Walking the interface between a four-helix minibinder and a Rap1a immunity protein domain

The target is a Rap1a immunity protein domain-containing protein from Hyphomicrobiaceae; the sequence may be one domain of it.
Target sequence: MLSRKALALASLCTIVCAQASSADEAFKSSKFLTYPVDSQKSYIGSSVMMAGVIAARNAPQQARCIDDWSAKNSSASYPTVVEAMRRFPDHHPTGVIIAVLQKACGSFDYVRK
The binder is a minibinder of 88 residues.
Starting binder sequence: MFEWIKRNKGKFKKNQKPLSKIIESEEIPENMKKIAKILKEAFEFLEEIAEELDENPDASEEELEEIDEQEEEFIRESVNKIMDLVLQ

This is the structural model for those sequences.
């Protein structure tokens, strides 16, 4: 027990020291597109699914549209989204994803409470 | 809402591991990792709801309303956090 805890603590200290960097840079679509394609696909797919969750509470037909849209676009790694990100390189990637979904499936009516 | 959750049950679990890869990456900026973490936690929560609905097919109207209120609150807070990070 003590030797495993001591090793874990030493590893955490080393990791923390190595990770001291500027972490809060603006996250833009141009930078997002430089990441591995699998990471891009996973982030876009998860964001689309979360939009489906929001739509399912308020607009079942919109949620079905998003489900169908996702089924059509996921196999090619969401080319419509990637193209939109190239056209709007200074926008947050999630904002671009929302805009693409609103064009395809209607505006989200989600009000912050 | 519960019909959509049941229809999409398997997808909540499928998204969790790829999101963990993003969260654990050192090359990806902190804003993206924070959003990926919120998404992963939301899908973990939705998977738990889907399992609870499957295990309780005869749940009362009161029990279903309680689950619906918990889901609504959790998802609202998740969306608020994501939008704060997007607009930062």
């Amino acid at each position: 027990m003590l030797s495993r805890k001591a090793l874990a603590l030493a590893s955490l200290c080393t990791i923390v020291c190595a990770q001291a960097s500027s972490a809060d840079e603006a996250f833009k679509s141009s930078k997002f597109l430089t990441y591995p394609v699998d990471s891009q696909k996973s982030y876009i797919g998860s964001s689309v699914m979360m939009a489906g969750v929001i739509a399912a509470r308020n607009a079942p037909q919109q949620a079905r549209c998003i489900d169908d849209w996702s089924a059509k676009n996921s196999s090619a790694s969401y080319p419509t989204v990637v193209e939109a990100m190239r056209r709007f390189p200074d926008h947050h990637p999630t904002g671009v994803i929302i805009a693409v979904l609103q064009k395809a499936c209607g505006s989200f009516d989600y009000v912050r409470k | 809402m519960f019909e959509w959750i049941k229809r999409n049950k398997g997808k909540f679990k499928k998204n969790q591991k790829p999101l963990s890869k993003i969260i654990e990456s050192e090359e990806i900026p902190e804003n993206m990792k924070k959003i990926a973490k919120i998404l992963k936690e939301a899908f973990e929560f939705l998977e738990e709801i889907a399992e609870e609905l499957d295990e309780n097919p005869d749940a009362s109207e009161e029990e279903l309303e309680e689950i619906d209120e918990q889901e609504e609150e959790f998802i609202r807070e998740s969306v608020n956090k994501i939008m704060d990070l997007v607009l930062q």

The structures discussed here are models, and each effect on binding is a computed judgement of the interface, not a laboratory result. The reference is the best design so far; a round's substitutions are carried forward only if the round is predicted to improve on it.

The center of the site is a target helix presenting Tyr43, Ser46, Met49, Met50, Val53 and Ala56. Binder helices 1 to 3 cover it with mostly nonpolar side chains, including Trp4, Phe12, Ile22, Leu39 and Phe43. At one edge, the target's Arg57 faces acidic residues of binder helix 4. Further along that helix, binder residues meet the target's Tyr110, Arg112 and Lys113. At another edge, the binder's Ile28, Pro29, Asn31 and Met32 meet the target's Phe27, Tyr35 and His92.

Round 1 tests D68R/V86D, both in helix 4. The variant is predicted to show much weaker binding than the reference. In the reference, Asp68 forms a salt bridge with the target's Arg57, and Val86 rests against the target's His92 and Thr94. Arg68 and Asp86 hardly meet those residues. A likely reason is charge: Arg68 puts a positive group where the target is already positive. The pair is not separated, so the blame cannot be divided.

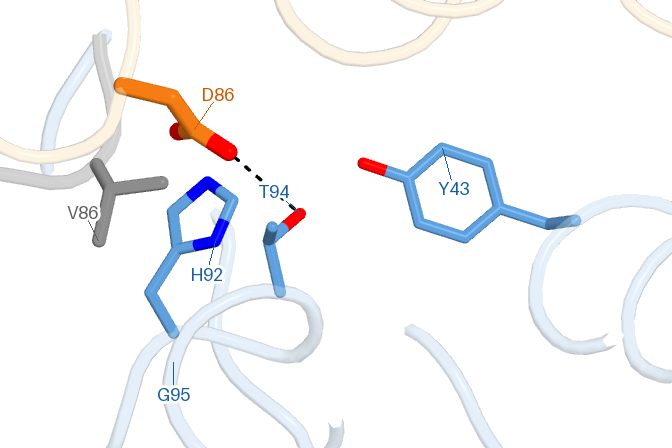
V86D in close-up, with the old side chain gray, the new one orange, and the target's Tyr43, His92, Thr94 and Gly95 blue. The close-ups each come from a single predicted structure, whose polar contacts are dashed; the description keeps to bonds found in a majority of the models.

Round 2 makes K11H/E27R, in helix 2 and the loop before helix 3. As for these substitutions on this binder, the prediction is that it binds the target just like the reference. His11 still lies against the target's Met49, as Lys11 does, and residue 27 only grazes the target's Tyr35 before and after. With so little contact altered, a level result is unsurprising. The reference stays.

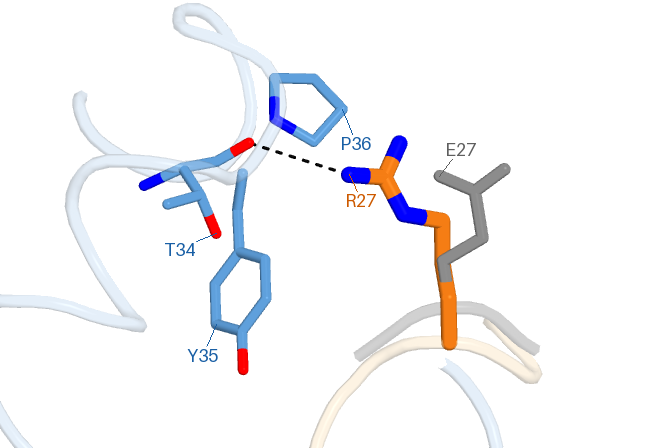
E27R in close-up, beside the target's Thr34, Tyr35 and Pro36.

Round 3 combines R7Q in helix 1 with A42I in helix 3. Built from the reference, this variant is predicted to be neither stronger nor weaker toward the target. Arg7 sits near the target's Arg64, a like charge, and Gln7 makes no steady contact. Ala42 lies against the target's Met50, whereas the larger Ile42 only brushes it. Relief of the like-charge pairing may offset the lost contacts, though the model does not isolate either effect.

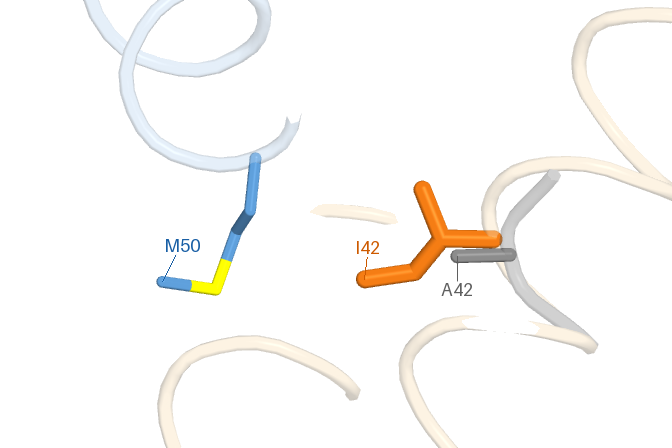
A42I in close-up, with the target's Met50.

Round 4 pairs E71W with L85K, both in helix 4. Within the binding region, the two together are predicted to disfavor binding. Glu71 forms a salt bridge with the target's Arg57; Trp71 gives that up and lies against the target's Val53 instead. Residue 85 stays at the margin, near the target's His92. Losing a negative partner for Arg57 is a plausible cost, but L85K is not ruled out as a contributor.

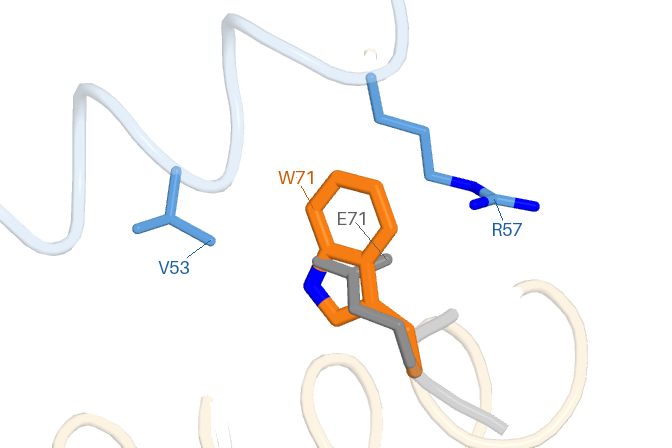
E71W in close-up, with the target's Val53 and Arg57.

Round 5 returns to two earlier positions with K11Q/E27D. The variant is expected to show binding on par with the reference. Gln11 keeps the contact with the target's Met49, and Asp27 remains only marginally close to the target's Tyr35. As in round 2, neither position appears to depend on one particular side chain. Nothing is carried forward.

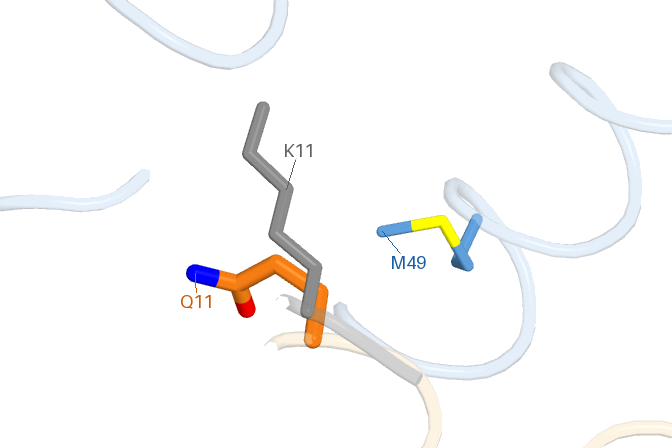
K11Q in close-up, with the target's Met49.

Round 6 makes two conservative substitutions in helix 4, I82V/D84E. On this binder, they are predicted to loosen the hold on the target. Val82, like Ile82, is only peripheral to the target's Thr94. Asp84, however, forms a salt bridge with the target's Arg112, and Glu84 has no steady contact. The lost charge pairing is the likelier explanation: Glu keeps the charge, but its longer side chain does not keep the partner.

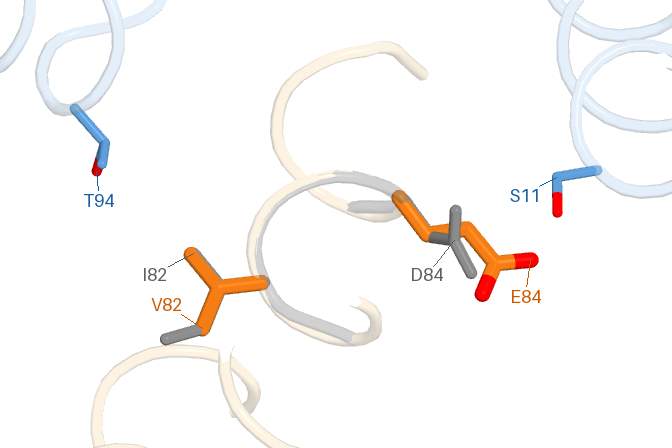
I82V and D84E in close-up, the old binder laid onto the new pose, with the target's Ser11 and Thr94.

Round 7 combines N15H in helix 2 with L39M in helix 3. Built from the reference, this variant is predicted to be the stronger binder toward the target. Asn15 scarcely reaches the target's Ser46 and Met49; His15 lies against both and hydrogen-bonds to Ser46. Leu39 touches the target's Ser46 and Met50, and Met39 adds Tyr43 and Ser47. Fuller contact with this helix may explain the predicted gain, which belongs to the pair. Both substitutions enter the reference.

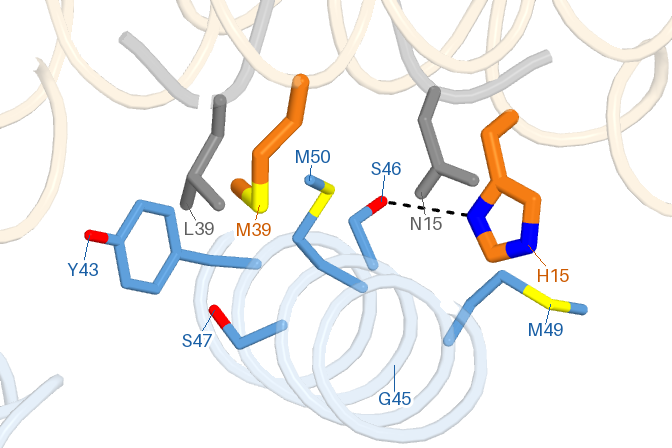
L39M and N15H in close-up, with the target's Tyr43, Gly45, Ser46, Ser47, Met49 and Met50.

Round 8 tries W4Y in helix 1 with M83R in helix 4. Within the binding region, the pair has a predicted neutral influence. Trp4 lies on the target's Met49, Gly52, Val53 and Ala56 and hydrogen-bonds to its Asp67. Tyr4 gives up Met49 and Asp67, but reaches Ala63 and hydrogen-bonds to the backbone of Val53. Met83 rests on the target's Ile98 and Tyr110, contacts that Arg83 largely loses. The swap at position 4 may be an even trade, or it may be masking a cost at 83.

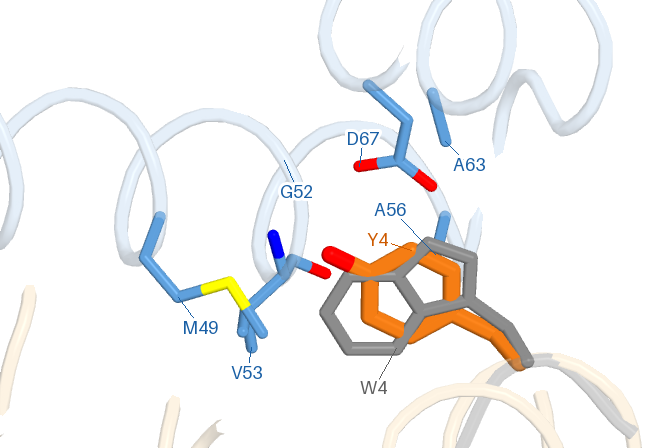
W4Y in close-up, the old binder laid onto the new pose, with the target's Met49, Gly52, Val53, Ala56, Ala63 and Asp67.

Round 9 tests I22F in helix 2 with L85M in helix 4. The variant is predicted to show weaker binding than the reference. Ile22 lies against the target's Tyr43; Phe22 keeps that contact and adds Ser39. Elsewhere, the binder's Asn31 loses its hydrogen bond to the target's His92. The bulkier ring may disturb the surrounding fit, although the local contacts alone do not show a loss.

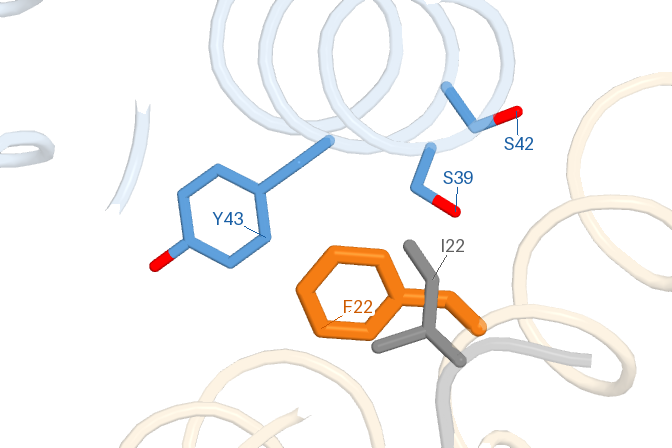
I22F in close-up, with the target's Ser39, Ser42 and Tyr43.

Round 10 introduces two arginines, N31R in helix 3 and E72R in helix 4. On this binder, they are predicted to weaken its grip on the target. Asn31 touches the target's Phe27 and hydrogen-bonds to His92; Arg31 keeps Phe27 but loses His92, while its backbone hydrogen-bonds to Asp24. Glu72 lies against the target's Arg57, where Arg72 becomes a like charge. That repulsion is a reasonable suspect, with N31R a possible partner in the loss.

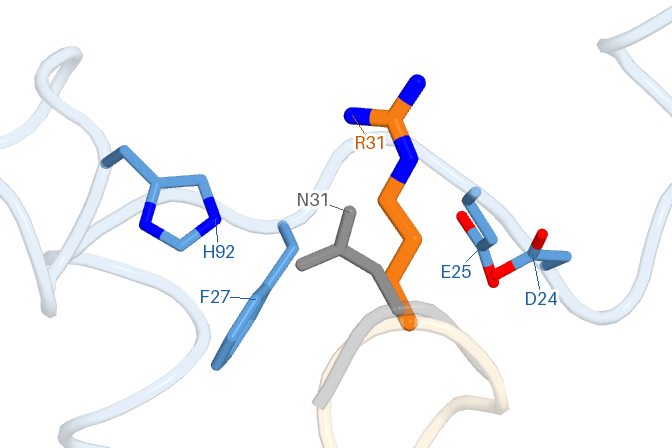
N31R in close-up, with the target's Asp24, Glu25, Phe27 and His92.

Round 11 joins E27K in the loop to L46F in helix 3. Built from the reference, the variant is predicted to be the weaker binder toward the target. Phe46 still lies against the target's Val53, as Leu46 does, and Lys27 remains marginal. The contacts do not explain the result. Since other changes at position 27 come out level, L46F is the more likely source, perhaps through its size.

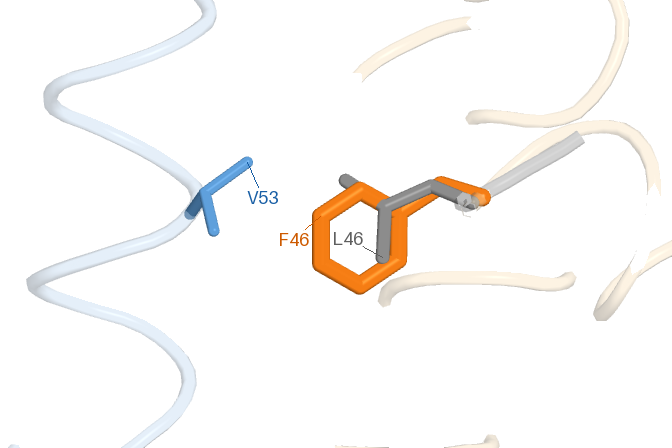
L46F in close-up, with the target's Val53.

Round 12 changes both ends of the binder's contact surface with M1K/R76W. Within the binding region, the pair has a predicted neutral influence. Met1 lies on the target's Ala56 and Arg57; Lys1 has no steady contact. Arg76 sits by the target's Lys113, a like charge, while Trp76 lies against Tyr110. Aromatic contact at 76 may make up for what is lost at 1.

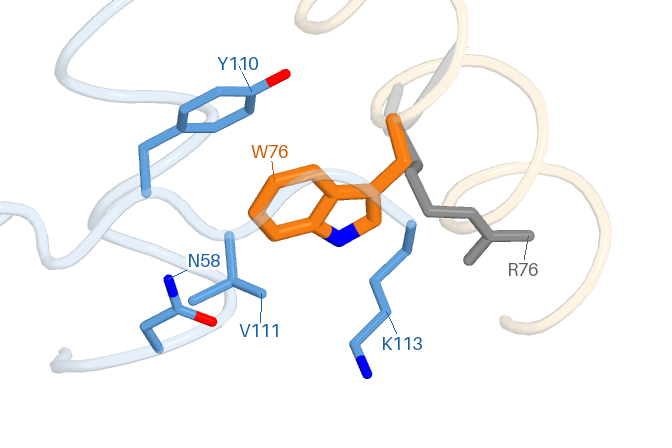
R76W in close-up, with the target's Asn58, Tyr110, Val111 and Lys113.

Round 13 makes F12K/H15F, both in helix 2. The variant is expected to show binding on par with the reference. Lys12 still lies along the target's Met49. Phe15 loses the hydrogen bond to the target's Ser46 but keeps Ser46 and Met49 in contact and adds Gly45. Retained packing may compensate for the lost polar contact. The reference keeps Phe12 and His15.

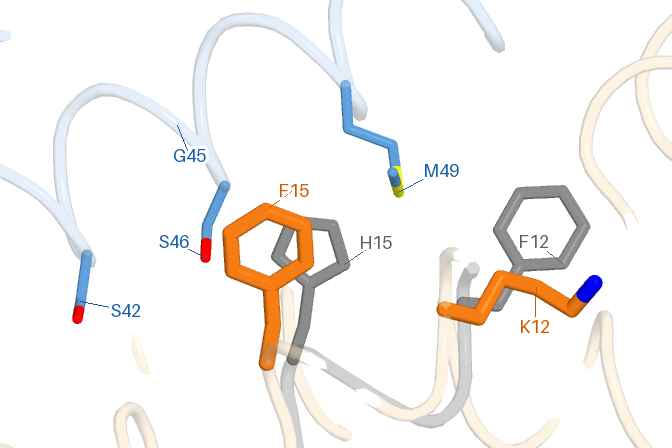
H15F and F12K in close-up, with the target's Ser42, Gly45, Ser46 and Met49.

Round 14 brings W4Y back, now with I28L in the loop before helix 3. On this binder, the two are predicted to tighten binding to the target. Tyr4 makes the same exchange as in round 8, gaining Ala63 and the backbone of Val53 while giving up Met49 and Asp67. Leu28 keeps Ile28's contact with the target's Tyr35. The contacts do not reveal which substitution matters, and W4Y was level when paired with M83R. Both become part of the reference.

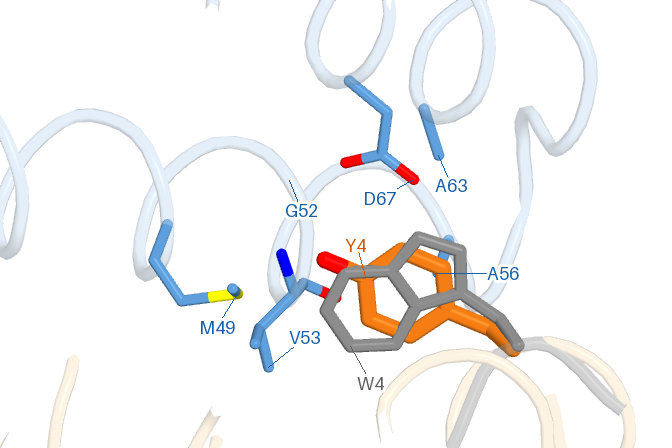
W4Y in close-up, with the target's Met49, Gly52, Val53, Ala56, Ala63 and Asp67.

Round 15 tests I22F again, this time with S78L in helix 4. Built from the reference, the variant is predicted to be the weaker binder toward the target. Phe22 touches the target's Ser39, Ser42 and Tyr43, and Leu78 newly lies against Met50. Yet the binder's Pro29, Met32 and Ile35 each lose a contact with the target. Added bulk may shift neighboring side chains, as could also be the case in round 9.

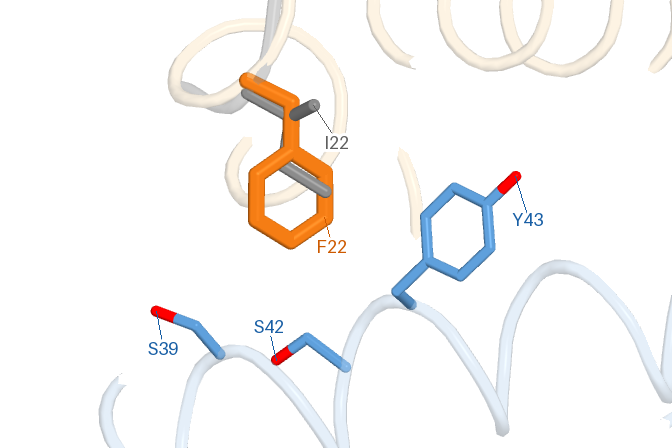
I22F in close-up, the old binder laid onto the new pose, with the target's Ser39, Ser42 and Tyr43.

Round 16 pairs M32F in helix 3 with N80Y in helix 4. Within the binding region, the pair is predicted to disfavor binding. Phe32 keeps Met32's contacts with the target's Phe27, Phe32, Tyr35 and Tyr43, and adds Ala26, His92 and Pro93. Asn80 hydrogen-bonds to the target's Tyr110 and lies on Arg112; Tyr80 loses the bond and most of that contact. The binder's Asp84 also loses its salt bridge with Arg112, a plausible cost that may outweigh the gains at 32.

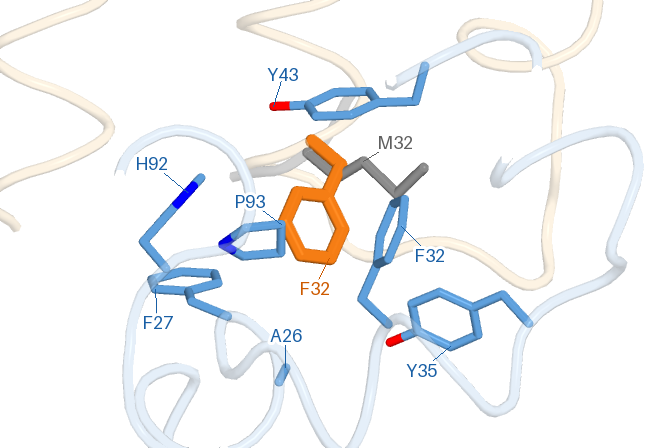
M32F in close-up, with the target's Ala26, Phe27, Phe32, Tyr35, Tyr43, His92 and Pro93.

The best design overall is therefore the round 14 variant, which carries W4Y, N15H, I28L and L39M and is predicted to bind far more strongly than the starting binder.
Final binder sequence: MFEYIKRNKGKFKKHQKPLSKIIESEELPENMKKIAKIMKEAFEFLEEIAEELDENPDASEEELEEIDEQEEEFIRESVNKIMDLVLQ

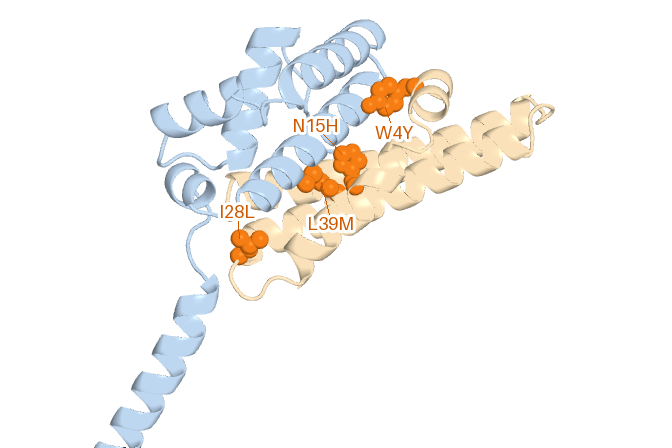
The whole final complex, with the target pale blue, the binder pale orange, and the side chains that differ from the start shown as orange spheres.

What this target wants, as far as the predictions go, is a close nonpolar cover over the helix from Tyr43 to Ala56, with negative charge at its basic edges. On the binder, positions 22, 39 and 46 serve the cover. The predictions favor flexible or branched aliphatic side chains there: Met39 belongs to a pair predicted to improve binding, while Phe at 22 appears in two variants predicted to be weaker, and Phe at 46 in one. Position 15 accepts His or Phe, so contact there seems to matter more than the hydrogen bond. At position 4, Tyr is predicted to be level in one pairing and better in another.

Around the target's Arg57, the predictions favor keeping the acids at 68, 71 and 72. Near Arg112, they favor Asp84, since even Glu is predicted to be weaker, though alongside I82V. Arginine at 68 or 72 is best avoided, and so is a negative charge at 86, although each was tested only with a partner. Positions 11 and 27 look permissive; the one variant there predicted to be weaker, E27K, came with L46F. These are leads from paired substitutions, and whether any of these designs binds remains to be measured.